# Nanobody changes against an archaeal SWIM-type domain-containing protein

The target is a SWIM-type domain-containing protein from Archaea, possibly just one domain of it.

Target sequence: MGLERMSQKAFKLVKQGRVVKMDNDRYEVVGDHGIYTVARNNAGKLHCTCQGFQTRGRCSHVVAVMIYEAERRRRRKKDVEEKWWNMGEF

Starting nanobody, numbered sequentially along the chain: QVQLVESGGGVVQAGGSLRLSCAASGSPVSDYTVAWYRQAPGNVRRLVAAIILGDGKTNYEDSVRGRFTISRDNAENTVSLQMNSLKPEDTAIYYCNVLRGFSGGRPPYQSWGQGTQVTVSS

In silico complex, binder last:
């Protein structure tokens, strides 16, 4: 699967609420053909239980978690900026 | 805010059936993923079954595939889990979860029910 198609599939997963954050940087991802776990290993790298990841070291499920985490960071940064605006009386 | 109420748990003999329901009060959940999770003593909470309400697709953990069916009741704003051929290893607290992803400028939303006990005796 090419990178562009993998990214498009991953974005769909995130938009459809198929990435569920669990405790401690573990995620459950509802794929098209199964339910997969995505979690960080001791080196901090995301791994997935799906066959595509086991075979090629990449999959749309990991990309979906990366998109989810990036969107969370962007939202949190915006909230901090808005808090500073509200507190600062600029 | 969506409040979730699970019902239908109980004690049943192995081979028996139970039907769990998850009712969402207040808002329609038309663009959510709704899922059942379970947590047995000493284990992490794990996903059992999910329905993507936007397109009606369902998915299941391998150990319940063919035995459990997740479905939507179109009239009642509820999602049900029909559990057939129950085994002692299905014993757990079952939780309903609703999740809306990043979509249409709306913030993501997740809510959990309080859980309902399912006990399968041998």
């Amino acid at each position: 699967m090419g990178l562009e198609r993998m990214s498009q599939k991953a974005f769909k997963l995130v938009k459809q609420g198929r990435v569920v954050k669990m405790d401690n940087d573990r995620y459950e991802v509802v794929g098209d053909h199964g339910i997969y776990t995505v979690a960080r290993n001791n080196a901090g790298k995301l791994h997935c239980t799906c066959q595509g990841f086991q075979t090629r070291g990449r999959c749309s499920h990991v990309v979906a978690v990366m998109i989810y985490e990036a969107e969370r960071r962007r939202r949190r940064k915006k909230d901090v900026e808005e808090k500073w605006w509200n507190m600062g009386e600029f | 805010q969506v409040q979730l109420v699970e019902s239908g748990g109980g004690v049943v003999q192995a081979g028996g059936s139970l039907r769990l329901s998850c009712a969402a009060s207040g808002s329609p959940v038309s663009d959510y993923t709704v899922a059942w999770y379970r947590q047995a003593p000493g284990n992490v909470r794990r996903l059992v079954a999910a329905i993507i309400l936007g397109d009606g697709k369902t998915n299941y953990e391998d150990s319940v595939r063919g035995r459990f069916t997740i479905s939507r009741d179109n009239a009642e704003n509820t999602v049900s889990l029909q559990m057939n051929s129950l085994k002692p290893e299905d014993t757990a607290i079952y939780y309903c979860n609703v999740l809306r992803g990043f979509s249409g400028g709306r913030p993501p939303y997740q809510s959990w029910g309080q859980g309902t006990q399912v006990t399968v005796s041998s």

All structures and binding effects described here are computed predictions, and none has been measured.

## G101F

Nanobody G101, in CDR3, grazes target V14, K15 and G17. What happens when it becomes phenylalanine?

The variant ranks worse than the starting design, which remains the running best. No reliable binding pose emerges. Glycine has no side chain and allows unusual backbone angles, so a replacement may crowd the target or distort the loop.

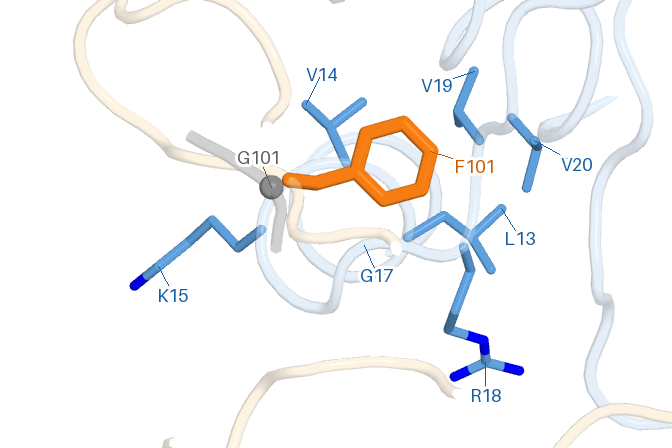
G101F laid onto the earlier pose, with the old residue in gray, the new in orange, and target residues including V14, K15 and G17 in blue. Throughout, dashed lines are the polar contacts of just the one model drawn; the discussion ignores those that don't recur across predictions.

## F102M

The ring of F102, in CDR3, rests against target V14, Y68, E71 and R72. How does methionine fare there?

The calculation disfavors it and cannot place the nanobody with confidence. Methionine is also hydrophobic, but its flexible chain probably fills the space among these helical residues less well than a flat, rigid ring.

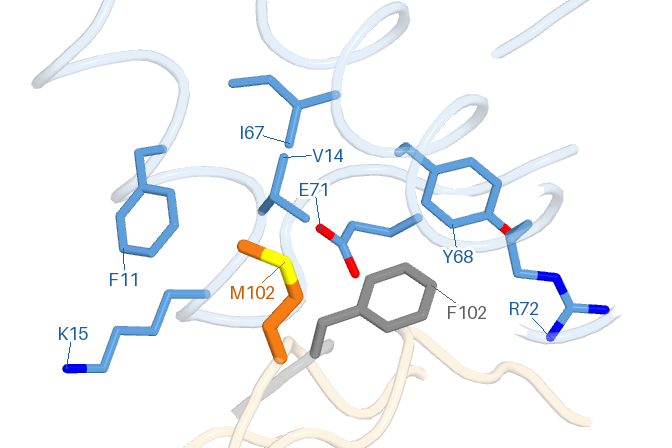
F102M among target V14, Y68, E71 and R72.

## L53M

L53, in CDR2, makes no consistent contact with the target. What is the effect of methionine at this position?

The predicted effect is positive, and L53M joins the running best. M53 has no consistent contact either. Elsewhere, nanobody framework residue Y37 gains packing against target E28, while nanobody I52 loses its contact with target Q16. A small shift in how the nanobody sits is possible, but these contacts do not clearly explain the gain.

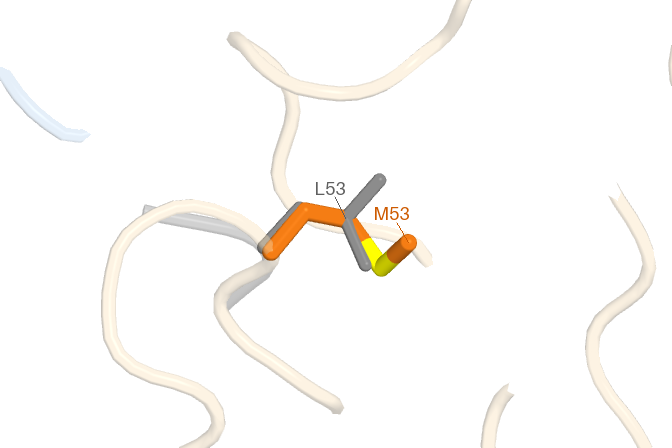
L53M, with no target residue near enough to be drawn.

## I52T

In the running best, I52 of CDR2 lies against target R18. How does threonine compare?

It ranks far worse, leaving no dependable pose. Threonine is branched like isoleucine but smaller and more polar. Arginine has a stretch of hydrocarbon below its charged tip, and isoleucine likely covers that surface better.

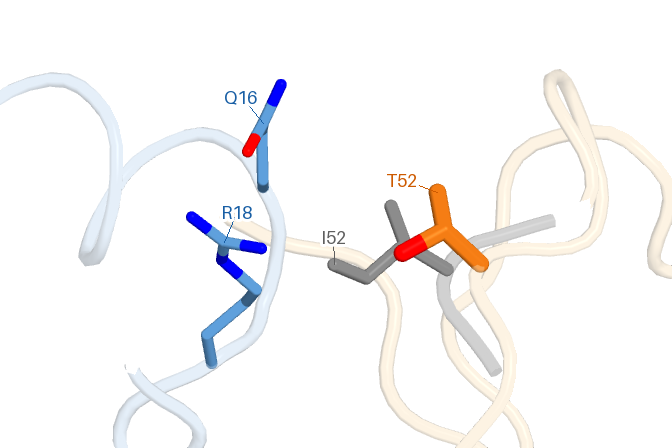
I52T beside target Q16 and R18.

## T33S

T33, in CDR1, hydrogen-bonds to the backbone of target Q16 and G17. What follows when serine keeps the hydroxyl and drops the methyl group?

The change is disfavored by the calculation, and the nanobody's placement becomes uncertain. A hydroxyl alone seems insufficient: threonine's methyl group may fill a little space and help hold the hydroxyl toward the target backbone.

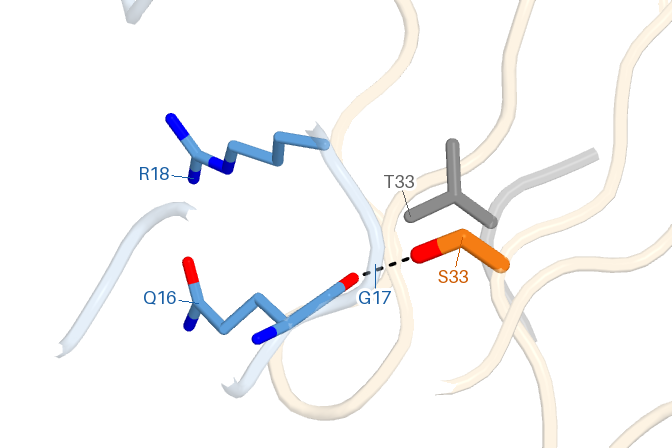
T33S near target Q16, G17 and R18.

## A50H

The methyl group of A50, in CDR2, meets target V30. How does the design respond to histidine here?

The predicted effect is strongly negative, with no convincing pose. If alanine already reaches the valine, there is probably little room between the proteins for a larger, polar ring.

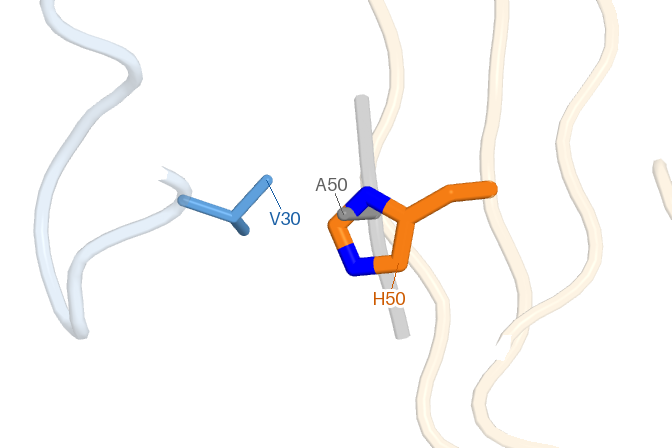
A50H opposite target V30.

## R106S

R106, in CDR3, has no regular partner on the target. Does exchanging it for serine matter?

The variant ranks about level with the running best, so R106 stays. Serine finds no regular partner either, which suggests that arginine's length and positive charge contribute little here.

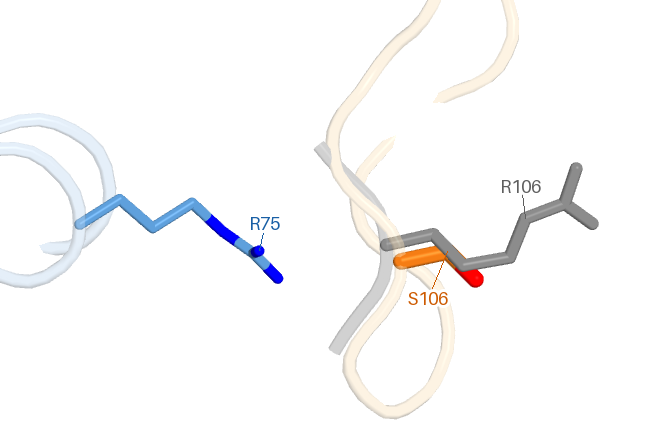
R106S with target R75.

## I52Y

Nanobody I52 leans on target R18. What does the large aromatic side chain of tyrosine do in its place?

This variant ranks worse and is set aside. Y52 settles against target Q16 instead of R18. The ring apparently cannot reproduce the fit of compact, nonpolar isoleucine, and its new contact does not seem to compensate.

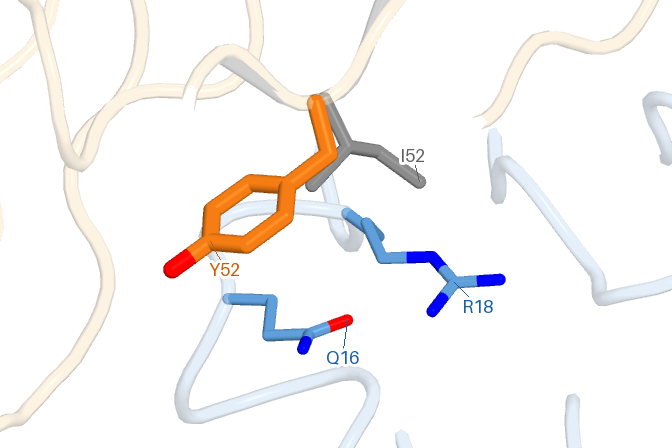
I52Y alongside target Q16 and R18.

## N59H

N59, in CDR2, hydrogen-bonds to the backbone of target loop residues G31, D32 and G34, and also rests on G34. How does histidine, another hydrogen-bonding residue, perform?

The calculation disfavors the swap. H59 keeps the bond to target G31 and packs against V30 and D32, but the bonds to D32 and G34 disappear. Their loss need not be the cause, since the bulkier ring may simply sit awkwardly against this loop.

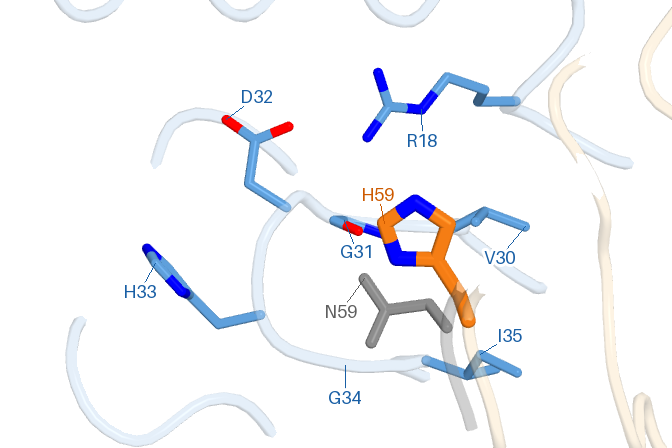
N59H by target V30, G31, D32 and G34.

## T33Y

Nanobody T33 bonds to the target backbone at Q16 and G17. What if tyrosine supplies the hydroxyl instead?

The variant ranks far worse, and no trustworthy pose is found. Tyrosine carries its hydroxyl at the far end of a ring, probably well past the backbone groups that threonine reaches. Together with T33S, this points to a need for threonine's particular size and shape.

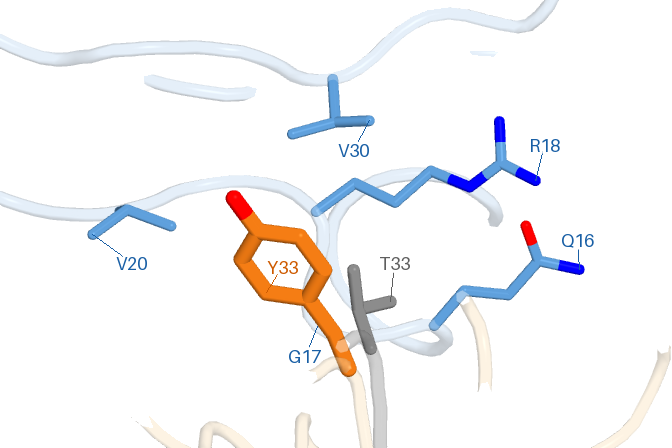
T33Y with target Q16, G17, R18, V20 and V30.

## N59T

Nanobody N59 engages the backbone of target G31, D32 and G34. Where does a variant with threonine rank?

It comes out about even, and the running best keeps N59. T59 bonds to the backbone of target G31 and lies against V30 and G34. Elsewhere, nanobody Y37 loses its packing with target E28, and nanobody G105 its backbone bond to target R75. Asparagine's full set of bonds thus appears dispensable, perhaps because compact threonine packs against the loop more comfortably than histidine.

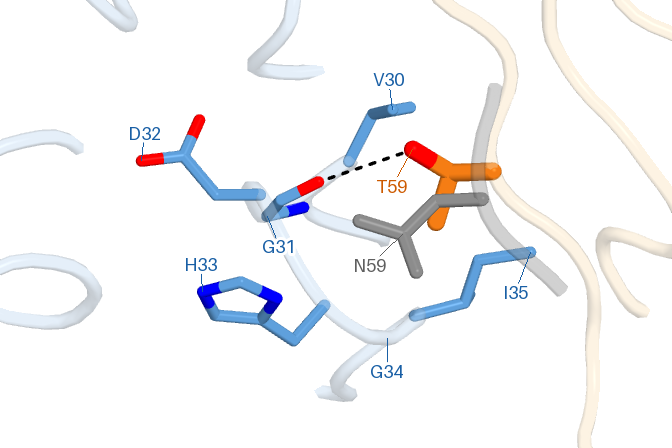
N59T next to target V30, G31, D32 and G34.

## D55Y

D55, in CDR2, only brushes target Q16. What comes of replacing this small acidic residue with tyrosine?

The predicted effect is negative. The nanobody adopts a different pose, in which Y55 has no lasting target contact. Aspartate may support the CDR2 turn or suit the positive charge of the nearby target surface, though its faint contact does not settle the reason.

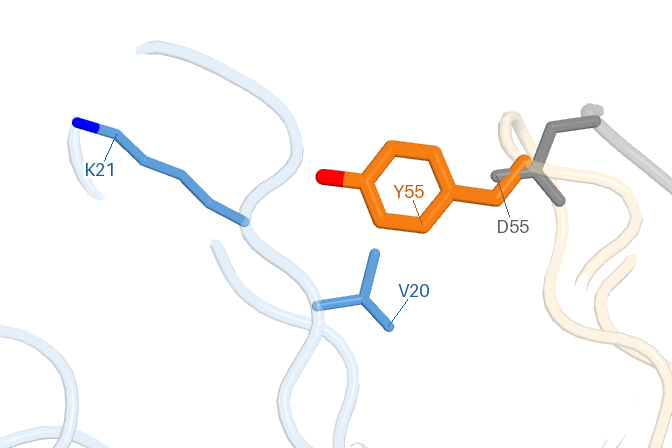
D55Y, with the earlier nanobody laid onto the new pose, near target V20 and K21.

## K57R

K57, in CDR2, lies near the like charge of target K12 in the starting design, but has no stable contact in the running best. What happens with arginine, which preserves the charge?

The calculation strongly disfavors it and yields no reliable pose. The contacts do not account for so large an effect. One possibility is that arginine's broader charged group comes too near target K12 or R18.

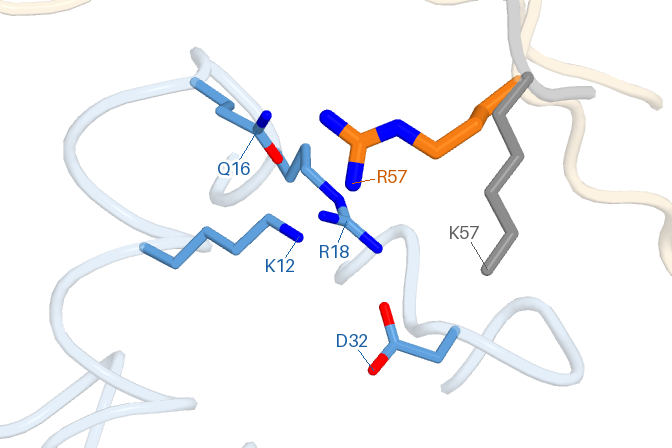
K57R laid onto the earlier pose, with target K12, Q16, R18 and D32.

## G105N

The backbone of G105, in CDR3, forms a hydrogen bond with target R75. How does adding an asparagine side chain affect the design?

The predicted effect is roughly neutral, and the change is not carried forward. N105 lacks that bond and merely skims target R75 and K78. As with N59T, the bond from this position seems to be expendable.

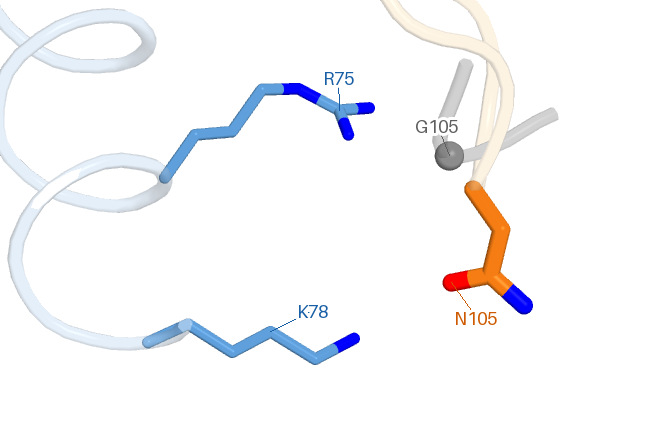
G105N near target R75 and K78.

## G101L

Nanobody G101 is in light contact with target V14, K15 and G17. How does leucine, smaller and more flexible than phenylalanine, fare here?

It ranks far worse than the running best, and its pose is unresolved. Both replacements at this position are disfavored, so the loop probably needs the clearance or backbone freedom of glycine. Size alone does not explain why leucine suffers more.

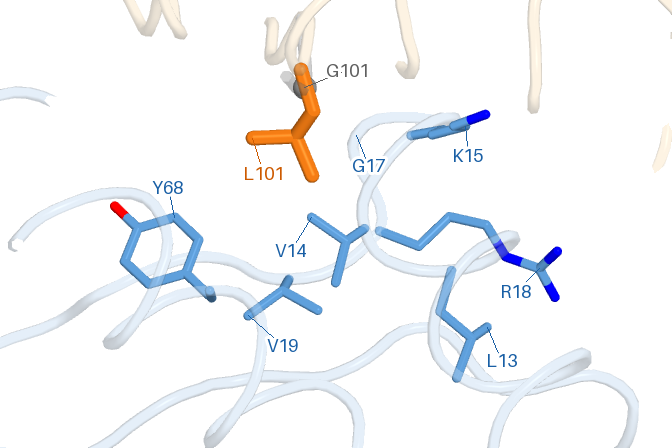
G101L laid onto the earlier pose, among target V14, K15, G17 and Y68.

## D31N

D31, in CDR1, has no persistent contact with the target. What does removing its charge with asparagine do?

The calculation has no clear preference, so D31 is retained. N31 also stays free of the target, consistent with a position whose charge matters little to the interface.

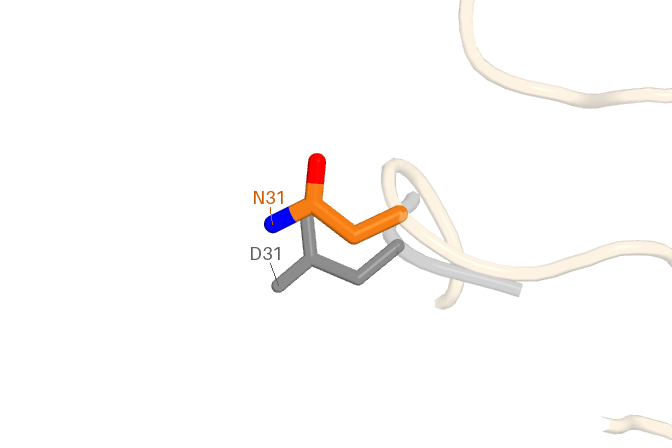
D31N, with no target residue within drawing range.

## P108E

P108, in CDR3, does not consistently touch the target. What results when glutamate takes its place?

The variant ranks far better and becomes the running best, now carrying L53M and P108E. E108 both hydrogen-bonds to target Y68 and packs against it, and the backbone of nanobody G104 gains a bond to target R75. A carboxylate is a good acceptor for a tyrosine hydroxyl, which likely explains part of the gain. Removing proline's rigid ring may also let the loop settle against the helix, but this variant cannot separate the two effects.

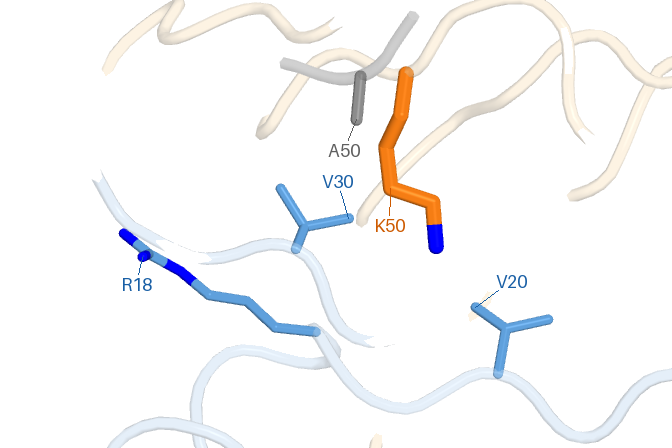
A50K, the separate change discussed next, with target R18, V20 and V30.



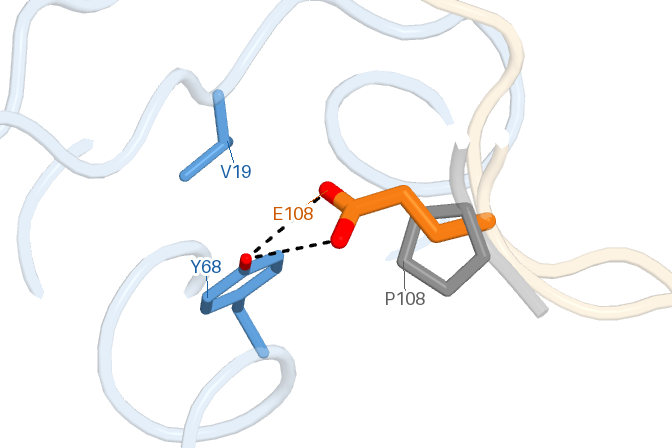
P108E beside target V19 and Y68.

## A50K

This variant precedes P108E and is made from the running best carrying only L53M, where nanobody A50 touches target V30. What does lysine do there?

Its predicted effect is strongly negative, and no credible pose emerges. Like histidine, lysine is probably too large for the gap, and burying its charge against valine would add a further cost.

## I52T with P108E present

With L53M and P108E both in place, nanobody I52 still rests on target R18. How does threonine fare in this setting?

It is again strongly disfavored, with no dependable pose, and the running best keeps I52. The added CDR3 contacts apparently cannot make up for losing isoleucine's fit in CDR2.

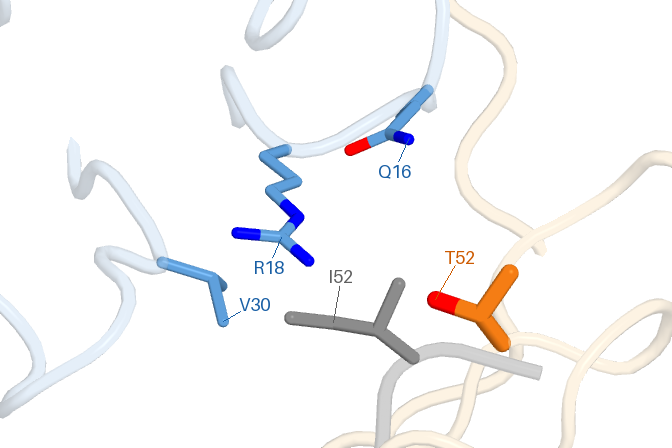
I52T with target Q16, R18 and V30.

## The design with L53M and P108E

The best design overall carries L53M and P108E. It ranks far better than the starting nanobody, and its interface is predicted with moderate confidence.

Final sequence: QVQLVESGGGVVQAGGSLRLSCAASGSPVSDYTVAWYRQAPGNVRRLVAAIIMGDGKTNYEDSVRGRFTISRDNAENTVSLQMNSLKPEDTAIYYCNVLRGFSGGRPEYQSWGQGTQVTVSS

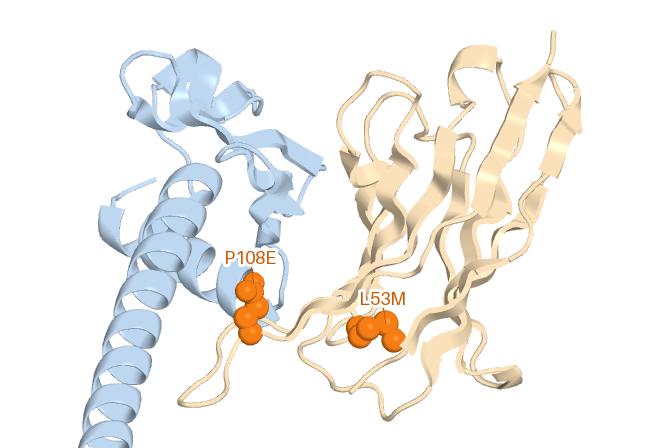
The whole final complex, with the target in pale blue, the nanobody in pale orange, and the side chains from L53M and P108E as orange spheres.

## What this target wants from a binder

On the target's helical surface, the predictions favor an aromatic ring at nanobody position 102, set among target V14, Y68, E71, R72 and R75, and glutamate at 108 to engage target Y68. They also favor threonine at 33 for the backbone of target Q16 and G17, small alanine at 50 against target V30, and nonpolar isoleucine at 52 against target R18. Position 59 suits a compact polar residue, either asparagine or threonine. Methionine is preferred to leucine at 53, apparently for indirect reasons.

Nanobody Y37, V44, R45, L47 and L99 cover the target's strands around V20, M22, R26, E28 and I35, although no variant tests them. The changes tried at nanobody positions 31, 105 and 106 make little difference.

The predictions argue against adding bulk at nanobody positions 33, 50 and 101, and against rings at 52, 55 and 59. They also disfavor T33S, K57R and F102M, so even a chemically similar replacement deserves caution.